The target was a HEPN domain-containing protein from an unclassified Sulfolobus, possibly just one domain of it. Its site was largely helical, mixing hydrophobic side chains with charged ones, and the binder was a 76-residue minibinder. The structures were all computed, so every effect on binding described here is a prediction.

Target sequence: MDPSLLKDRAKQLLDVLFVDAQKMSYDTAIVLISEALYLYLCSLLSELDINNPWSYNFQQIFKVLSEKIMDKKFHKIVDENLDKVRLLDKVRFENMQLIRVNNKILYEIYNFSRLVIDYLSSYKNLEYVLEN

Starting binder: MAELLKKLADLMKQSPGNPAYPAKKSLYQIFVAAGGTKASDTEKKILTILVDVAKQFMTKEQAEELEKVLKEILAN

A model of the two together, with the target as the first chain:
């Protein structure tokens, strides 16, 4: 398993969805967005030597990342979007039939996922920030 | 397409605890959306990405089987 490859494929998936999400059902699009974010985050945790990151849900992943990343900007992103973190867990781990996905929800989940990945992609330039 | 869905389902059964499980759900959802018709250009792009992901969590033999499924979809 190559974390760098998986992170690249996650970004490619979001790029395709940016252009083409309106060409598929909302249910399909939100599943694919959640897939892209999960792949990126678990691959990043693997690079950070977290044991078995694929057993984690989104809430656990963001807790781990908030403990390792001291930047208040990241904490604000997570704290302001806890509802989206819980929605992503419902999409991935629970019965999605209880979620009415509309264009607004899809837009919000995409933008949150993109914001997180964009932040974490610049993370390698801040490696010394994590030396606490 | 029914044959391709069966092959995908068989691959999912062989790897129930596989880290590719999330990719497996997404692959299945795209195959169902194609519904026995030709996959759209967008669906083809997404399937290619998801197959690349799933192959990272499979044996060489499983990955070769999945790639044959993808090639059949791309050819249509």
């Amino acid at each position: 398993m190559d974390p760098s490859l998986l992170k690249d494929r996650a970004k490619q998936l979001l790029d395709v969805l940016f252009v083409d999400a309106q060409k598929m059902s909302y249910d399909t699009a939100i599943v694919l967005i959640s897939e892209a974010l999960y792949l990126y985050l678990c691959s990043l945790l693997s690079e950070l030597d977290i044991n078995n990151p694929w057993s984690y849900n989104f809430q656990q992943i963001f807790k781990v990342l908030s403990e390792k990343i001291m930047d208040k900007k990241f904490h604000k992103i997570v704290d302001e979007n806890l509802d989206k973190v819980r929605l992503l867990d419902k999409v991935r781990f629970e019965n999605m039939q209880l979620i009415r996905v509309n264009n607004k929800i899809l837009y919000e989940i995409y933008n949150f996922s993109r914001l997180v990945i964009d932040y974490l992609s610049s993370y390698k330039n801040l490696e010394y920030v994590l030396e606490n | 397409m029914a044959e391709l869905l069966k092959k995908l389902a068989d691959l999912m059964k062989q790897s129930p605890g596989n880290p590719a499980y999330p990719a497996k759900k997404s692959l299945y959802q795209i195959f169902v959306a194609a519904g026995g018709t030709k996959a759209s250009d967008t669906e083809k792009k997404i399937l290619t990405i998801l197959v690349d992901v799933a192959k990272q969590f499979m044996t060489k033999e499983q990955a070769e089987e999945l790639e044959k499924v993808l090639k059949e979809i791309l050819a249509n």

In the starting model, binder helix 3 laid I46, I49, V53 and F57 along a strip including target L6, L13, V16 and L32. Helix 2 and the preceding loop met target E35, V91 and W54. Each round changed the running best, initially this design, and was compared with it.

## Round 1

With P19D + I49L + D52N + F57W, predicted affinity fell sharply. No reliable pose emerged, so the new contacts were unknown. Binder P19 and F57 had both touched target W54, and I49 target L13. Neutral asparagine could not have kept binder D52's salt bridge to target R9.

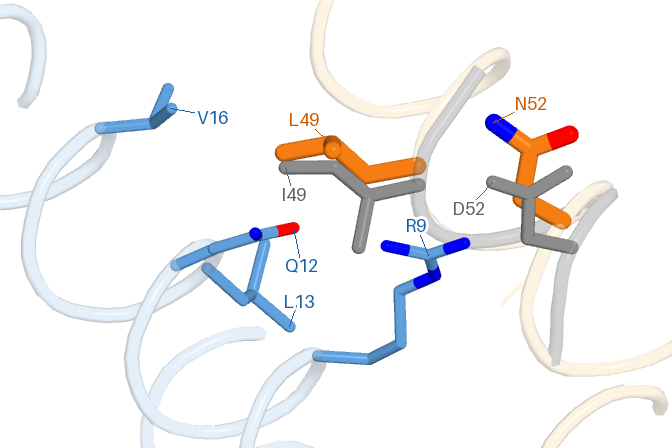
I49L + D52N near target R9, Q12, L13 and V16, with old side chains gray, new ones orange and target residues blue. Each close-up shows one of several predicted models, with close polar atoms joined by dashes; the text counts only contacts that most of the models share.

## Round 2

A34K + Q56E left predicted affinity about level, and neither was kept. Binder E56, like the similarly shaped glutamine, touched target L5 and L6 and hydrogen-bonded to the D2 backbone. Position 34 made no lasting contact.

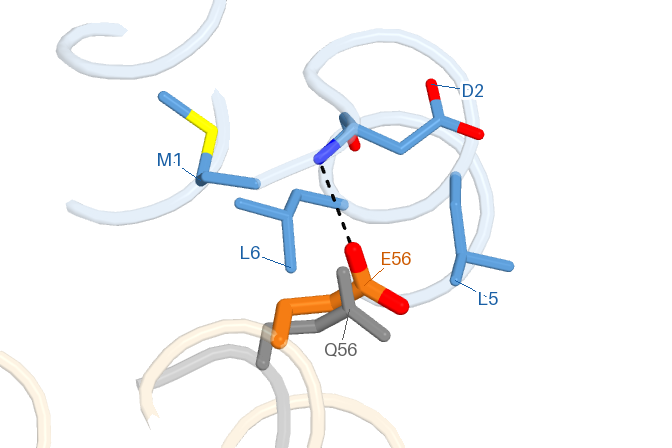
Q56E beside target M1, D2, L5 and L6.

## Round 3

Predicted affinity fell with L50Q + F57V. Binder Q50 gained a hydrogen bond to target E35, but the pose shifted and binder A23 and S26 lost theirs. The smaller V57 kept target M1 while losing L6 and W54, suggesting that reach mattered here.

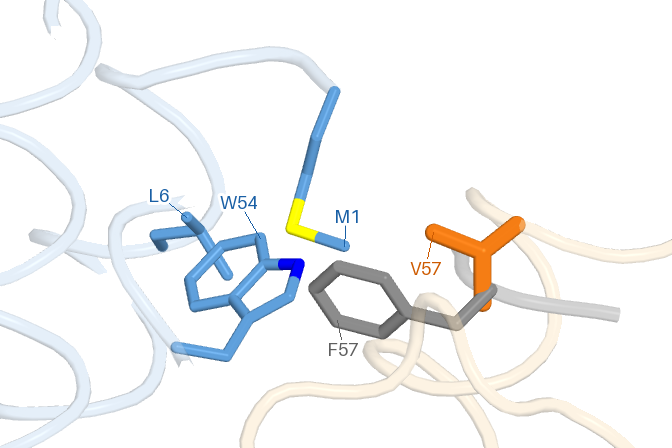
F57V with target M1, L6 and W54.

## Round 4

S26R + A34K + L66S raised predicted affinity and became the running best. Binder S26 had bonded to target E35. In a shifted pose, the longer R26 lay against target V31 and M96 and hydrogen-bonded to the V91 and E94 backbone. Binder P19 gained target Y38, L39 and a backbone bond to R92. The other changes made no steady contact, though their share could not be separated.

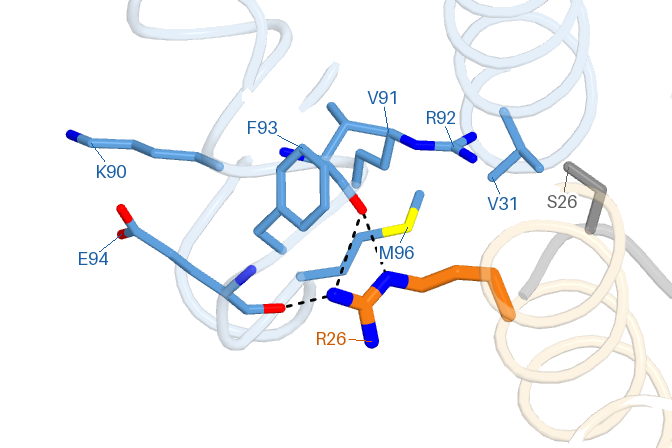
S26R near target V31, V91, E94 and M96, with the old binder laid onto the new pose.

## Round 5

Predicted affinity rose with M12F + Q29E, and both were carried forward. Neither position held a contact before or after, as binder Q29 had already left its starting partner, target T28. The contacts did not explain the gain.

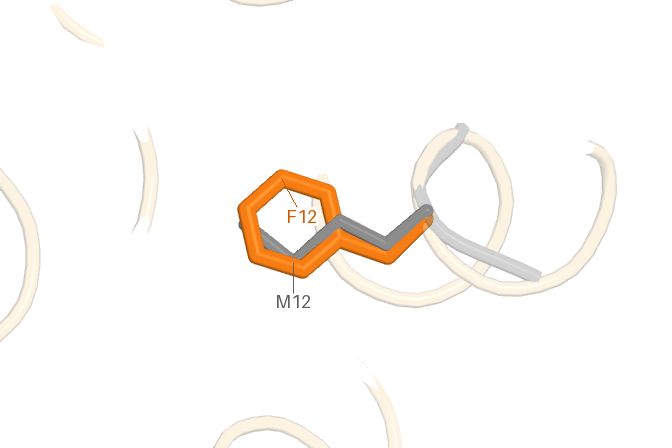
M12F, with no target residue close enough to draw.

## Round 6

M1S + A39V brought a large fall in predicted affinity, although neither binder loop position engaged the target. Binder P19 lost target L39, A23 lost target E35, and R26 lost a bond to the target K90 backbone. Any effect was presumably indirect.

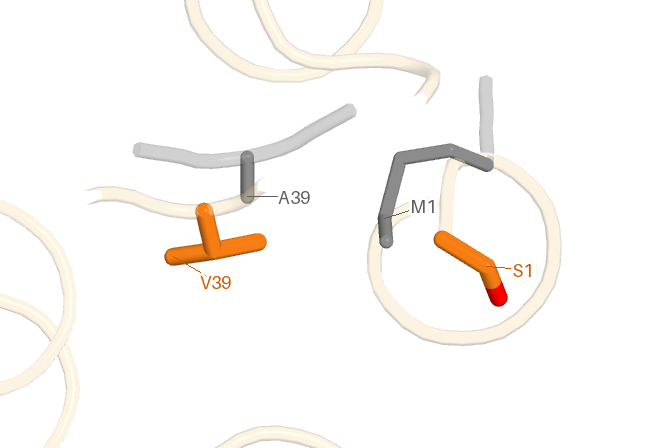
M1S + A39V, with no target residue close enough to draw.

## Round 7

With M1S + K24M + R26N + E43L, predicted affinity rose, giving a new running best. Binder N26 kept target V31, M96 and the V91 backbone bond, giving up the bonds to K90 and E94. The other positions made no steady contact, leaving the gain unexplained. M1S was evidently not harmful in every setting.

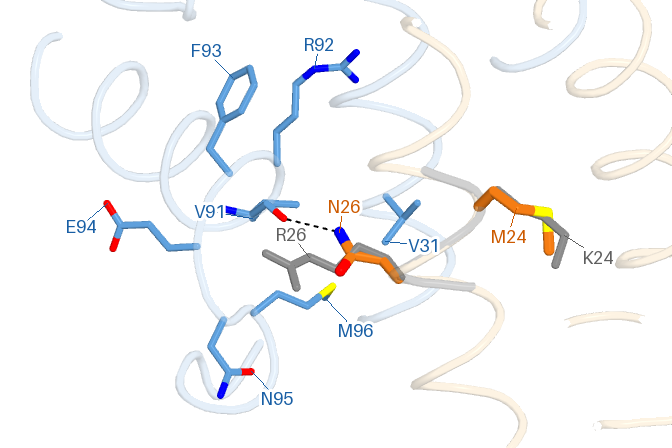
R26N + K24M near target V31, V91 and M96.

## Round 8

L27M + K34Y + I46L + Q56R lowered predicted affinity. Binder M27 only grazed target V31, which leucine had contacted firmly, and R56 brought positive charge near target R9. Either could have hurt. Binder Y34 traded lysine's hydrogen bond to target S25 for one to D27, while L46 kept target V16 and L32.

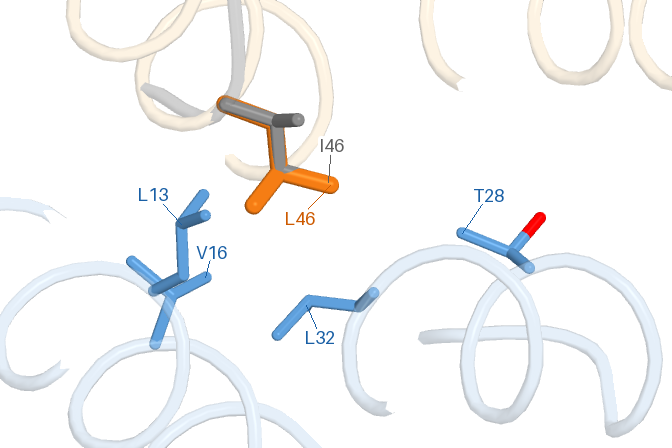
I46L among target L13, V16, T28 and L32.

## Round 9

Predicted affinity hardly moved with I30V + A33E, so the running best stood. The shorter binder V30 kept target D27 but lost M96, and binder E33 put negative charge near that same aspartate. Both apparent drawbacks were tolerated.

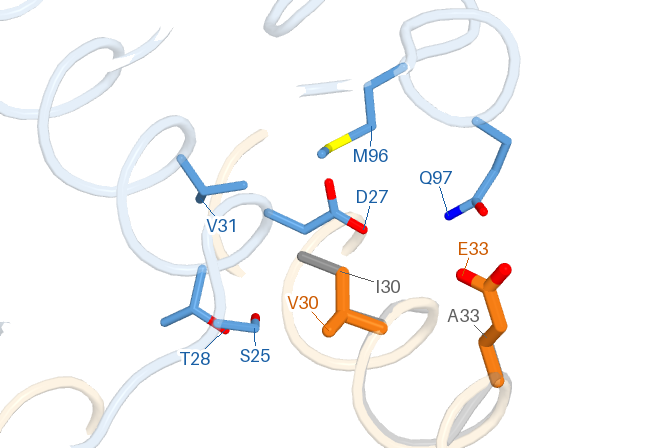
I30V + A33E near target D27, M96 and Q97.

## Round 10

A20I + L50V + Q56R made predicted affinity fall. Binder I20 pressed closer to target E35 than alanine had, but V50 lost leucine's contact there. Binder R56 again approached target R9, making repulsion a plausible but unisolated cause.

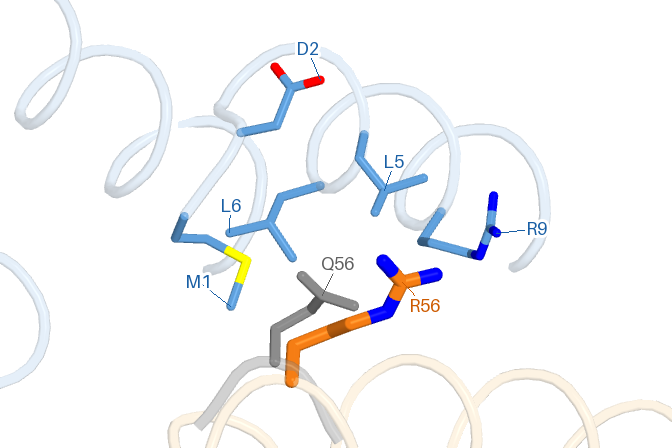
Q56R near target L5 and R9.

## Round 11

N26S + K34A made little difference to predicted affinity and were dropped. Binder S26 kept only target V31, losing M96 and the V91 bond, while A34 lost the bond to target S25. These hydrogen bonds appeared dispensable.

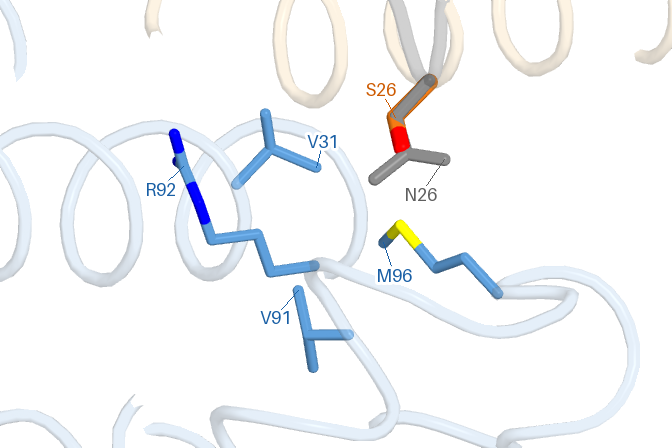
N26S beside target V31, V91 and M96.

## Round 12

Predicted affinity fell steeply with G17L + P22W + L27A + V53F. Binder A27 lost target V31, and L17 lost glycine's faint touch on target W54. The bulkier W22 kept target R92, and F53 kept target L6, R9 and L39. Crowding may explain why binder P19, L50 and F57 shed contacts.

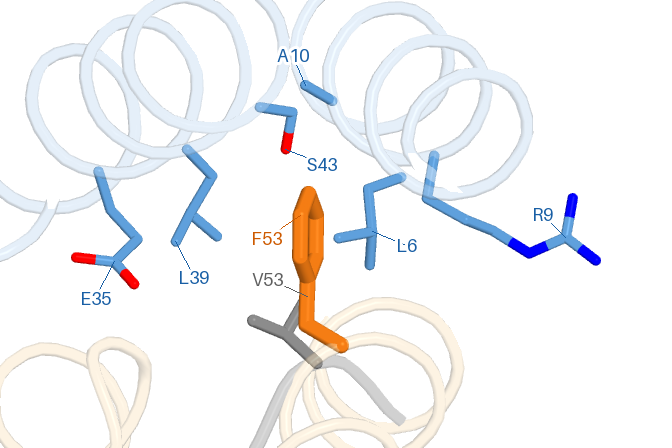
V53F among target L6, R9 and L39.

## Round 13

With P16S + N26R + A39V, predicted affinity held steady and nothing was adopted. Binder R26 regained the backbone bonds to target K90 and E94 without evident benefit. The other positions made no steady contact, and A39V did not repeat round 6's fall.

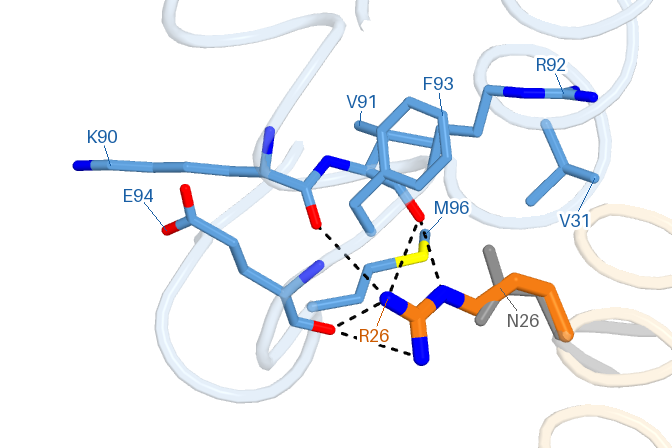
N26R near target K90, V91 and E94.

## Round 14

N26D + L27A + T42I + F57L sent predicted affinity far down. Binder D26 kept only target V31, which A27 lost. Binder I42 touched target D20 and K23 but lacked threonine's hydroxyl for bonding to D20. Like valine earlier, L57 lost target L6 and W54, again suggesting a role for the ring.

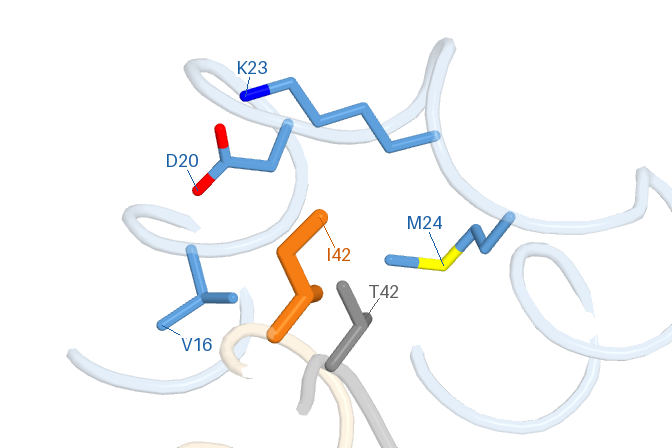
T42I beside target V16, D20 and K23.

## Round 15

Predicted affinity dropped heavily with A23K + N26H + L27K + I46F, and no trustworthy pose remained. Binder A23 had rested against target E35, N26 and L27 against target V31, and I46 against target V16 and L32. Added bulk or charge may have disrupted that fit.

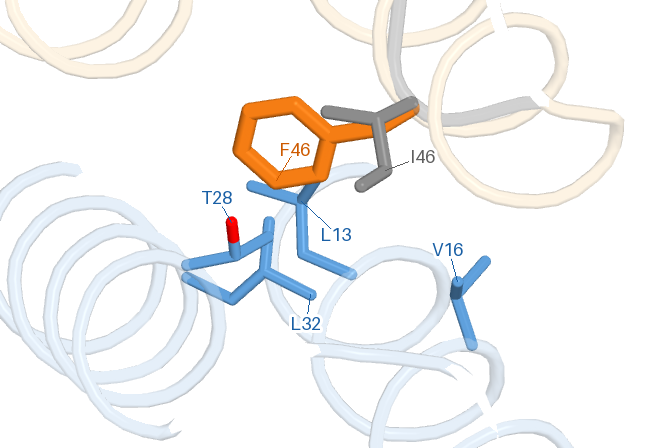
I46F near target L13, V16 and L32, with the variant laid onto the earlier design's pose.

## Round 16

D10L + Q14E + N26R left predicted affinity essentially unchanged and were not retained. The first two sat in binder helix 1, without steady target contact. Arginine's extra bonds to the target K90 and E94 backbone again brought no net gain.

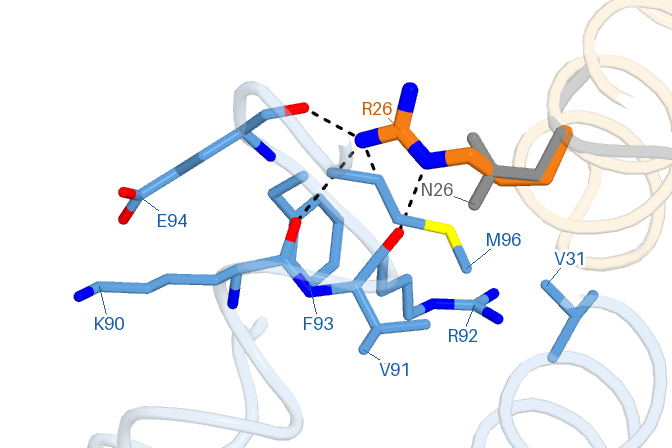
N26R with target V31, K90, E94 and M96.

## Round 17

A large fall in predicted affinity followed P19H + P22E + I46F. Binder H19 lost target Y38 and L39, and E22 only brushed target R92 despite their opposite charges. Binder F46 added target L13, L17 and M24, but binder N26 and T42 lost hydrogen bonds. The larger ring, or the loss of rigid prolines, may have unsettled the fit.

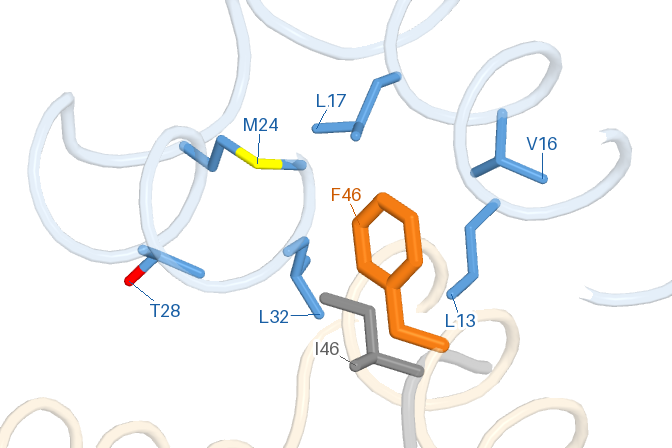
I46F among target L13, V16, L17, M24 and L32.

## Round 18

Predicted affinity stayed about the same with N26I + I30Q, and the running best remained. Both binder positions left target M96. I26 met target D27, T28 and V31, while polar Q30 hydrogen-bonded to target S25 and T28, apparently an even trade.

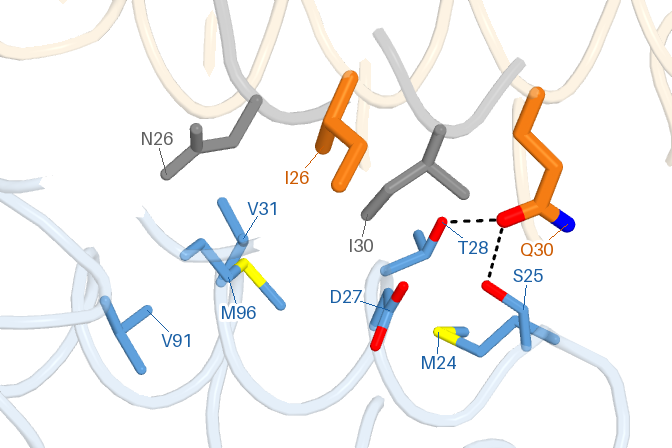
N26I + I30Q near target S25, D27, T28 and V31.

## Round 19

A9M + N26R + G36A + Q56H produced no clear change in predicted affinity and were set aside. Binder R26 restored its extra backbone bonds, and H56 added target M1 to L5 without arginine's charge conflict. The other positions made no steady contact.

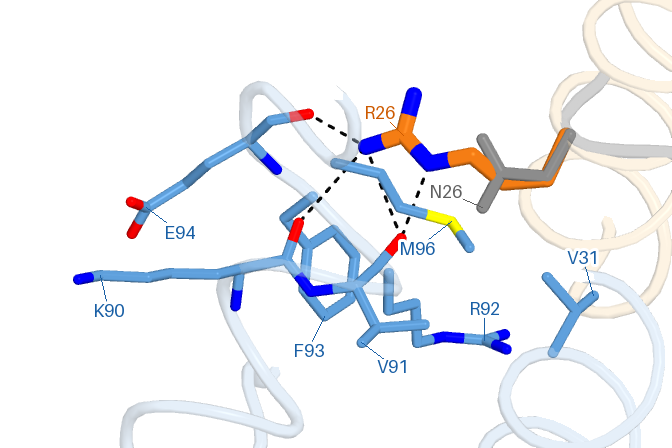
N26R near target V31, K90, V91 and E94.

## What the predictions favor

The overall best came from round 7 and carried M1S + M12F + K24M + S26N + Q29E + A34K + E43L + L66S. Its modelled interface was confident and its predicted affinity far above the start, though only N26 and K34 among these changes steadily touched the target.

Final binder: SAELLKKLADLFKQSPGNPAYPAMKNLYEIFVAKGGTKASDTLKKILTILVDVAKQFMTKEQAEESEKVLKEILAN

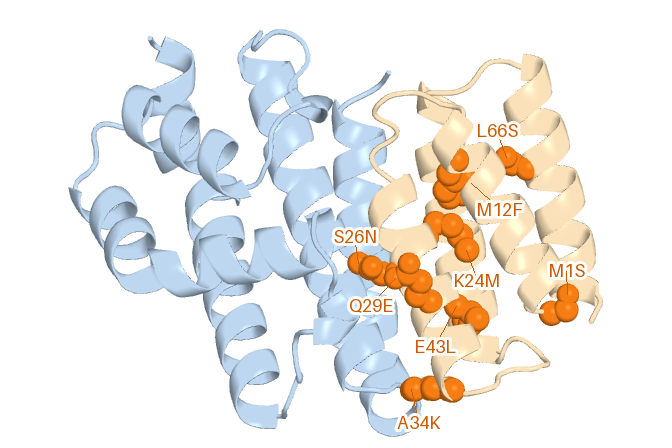
The final complex, with the target pale blue, the binder pale orange and side chains differing from the start as orange spheres.

Because changes came in groups, individual preferences remained inferences. The predictions favored medium-sized hydrophobic side chains at binder 46, 49, 50 and 53 along the target's helical strip, phenylalanine at 57 reaching target L6 and W54, and leucine at 27 against target V31. They also favored keeping binder P19 against target Y38, L39 and W54, and P22 against target R92. Polar partners suited the target's charges: binder D52 for R9, and binder T42 and K45 for D20.

Binder 26 accepted asparagine, arginine, serine or isoleucine, and positions 30 and 34 were also forgiving. The predictions argued against shrinking binder 27, 50 or 57, putting aromatic bulk at 46 or 53, replacing the interface prolines, or placing arginine at 56 beside target R9.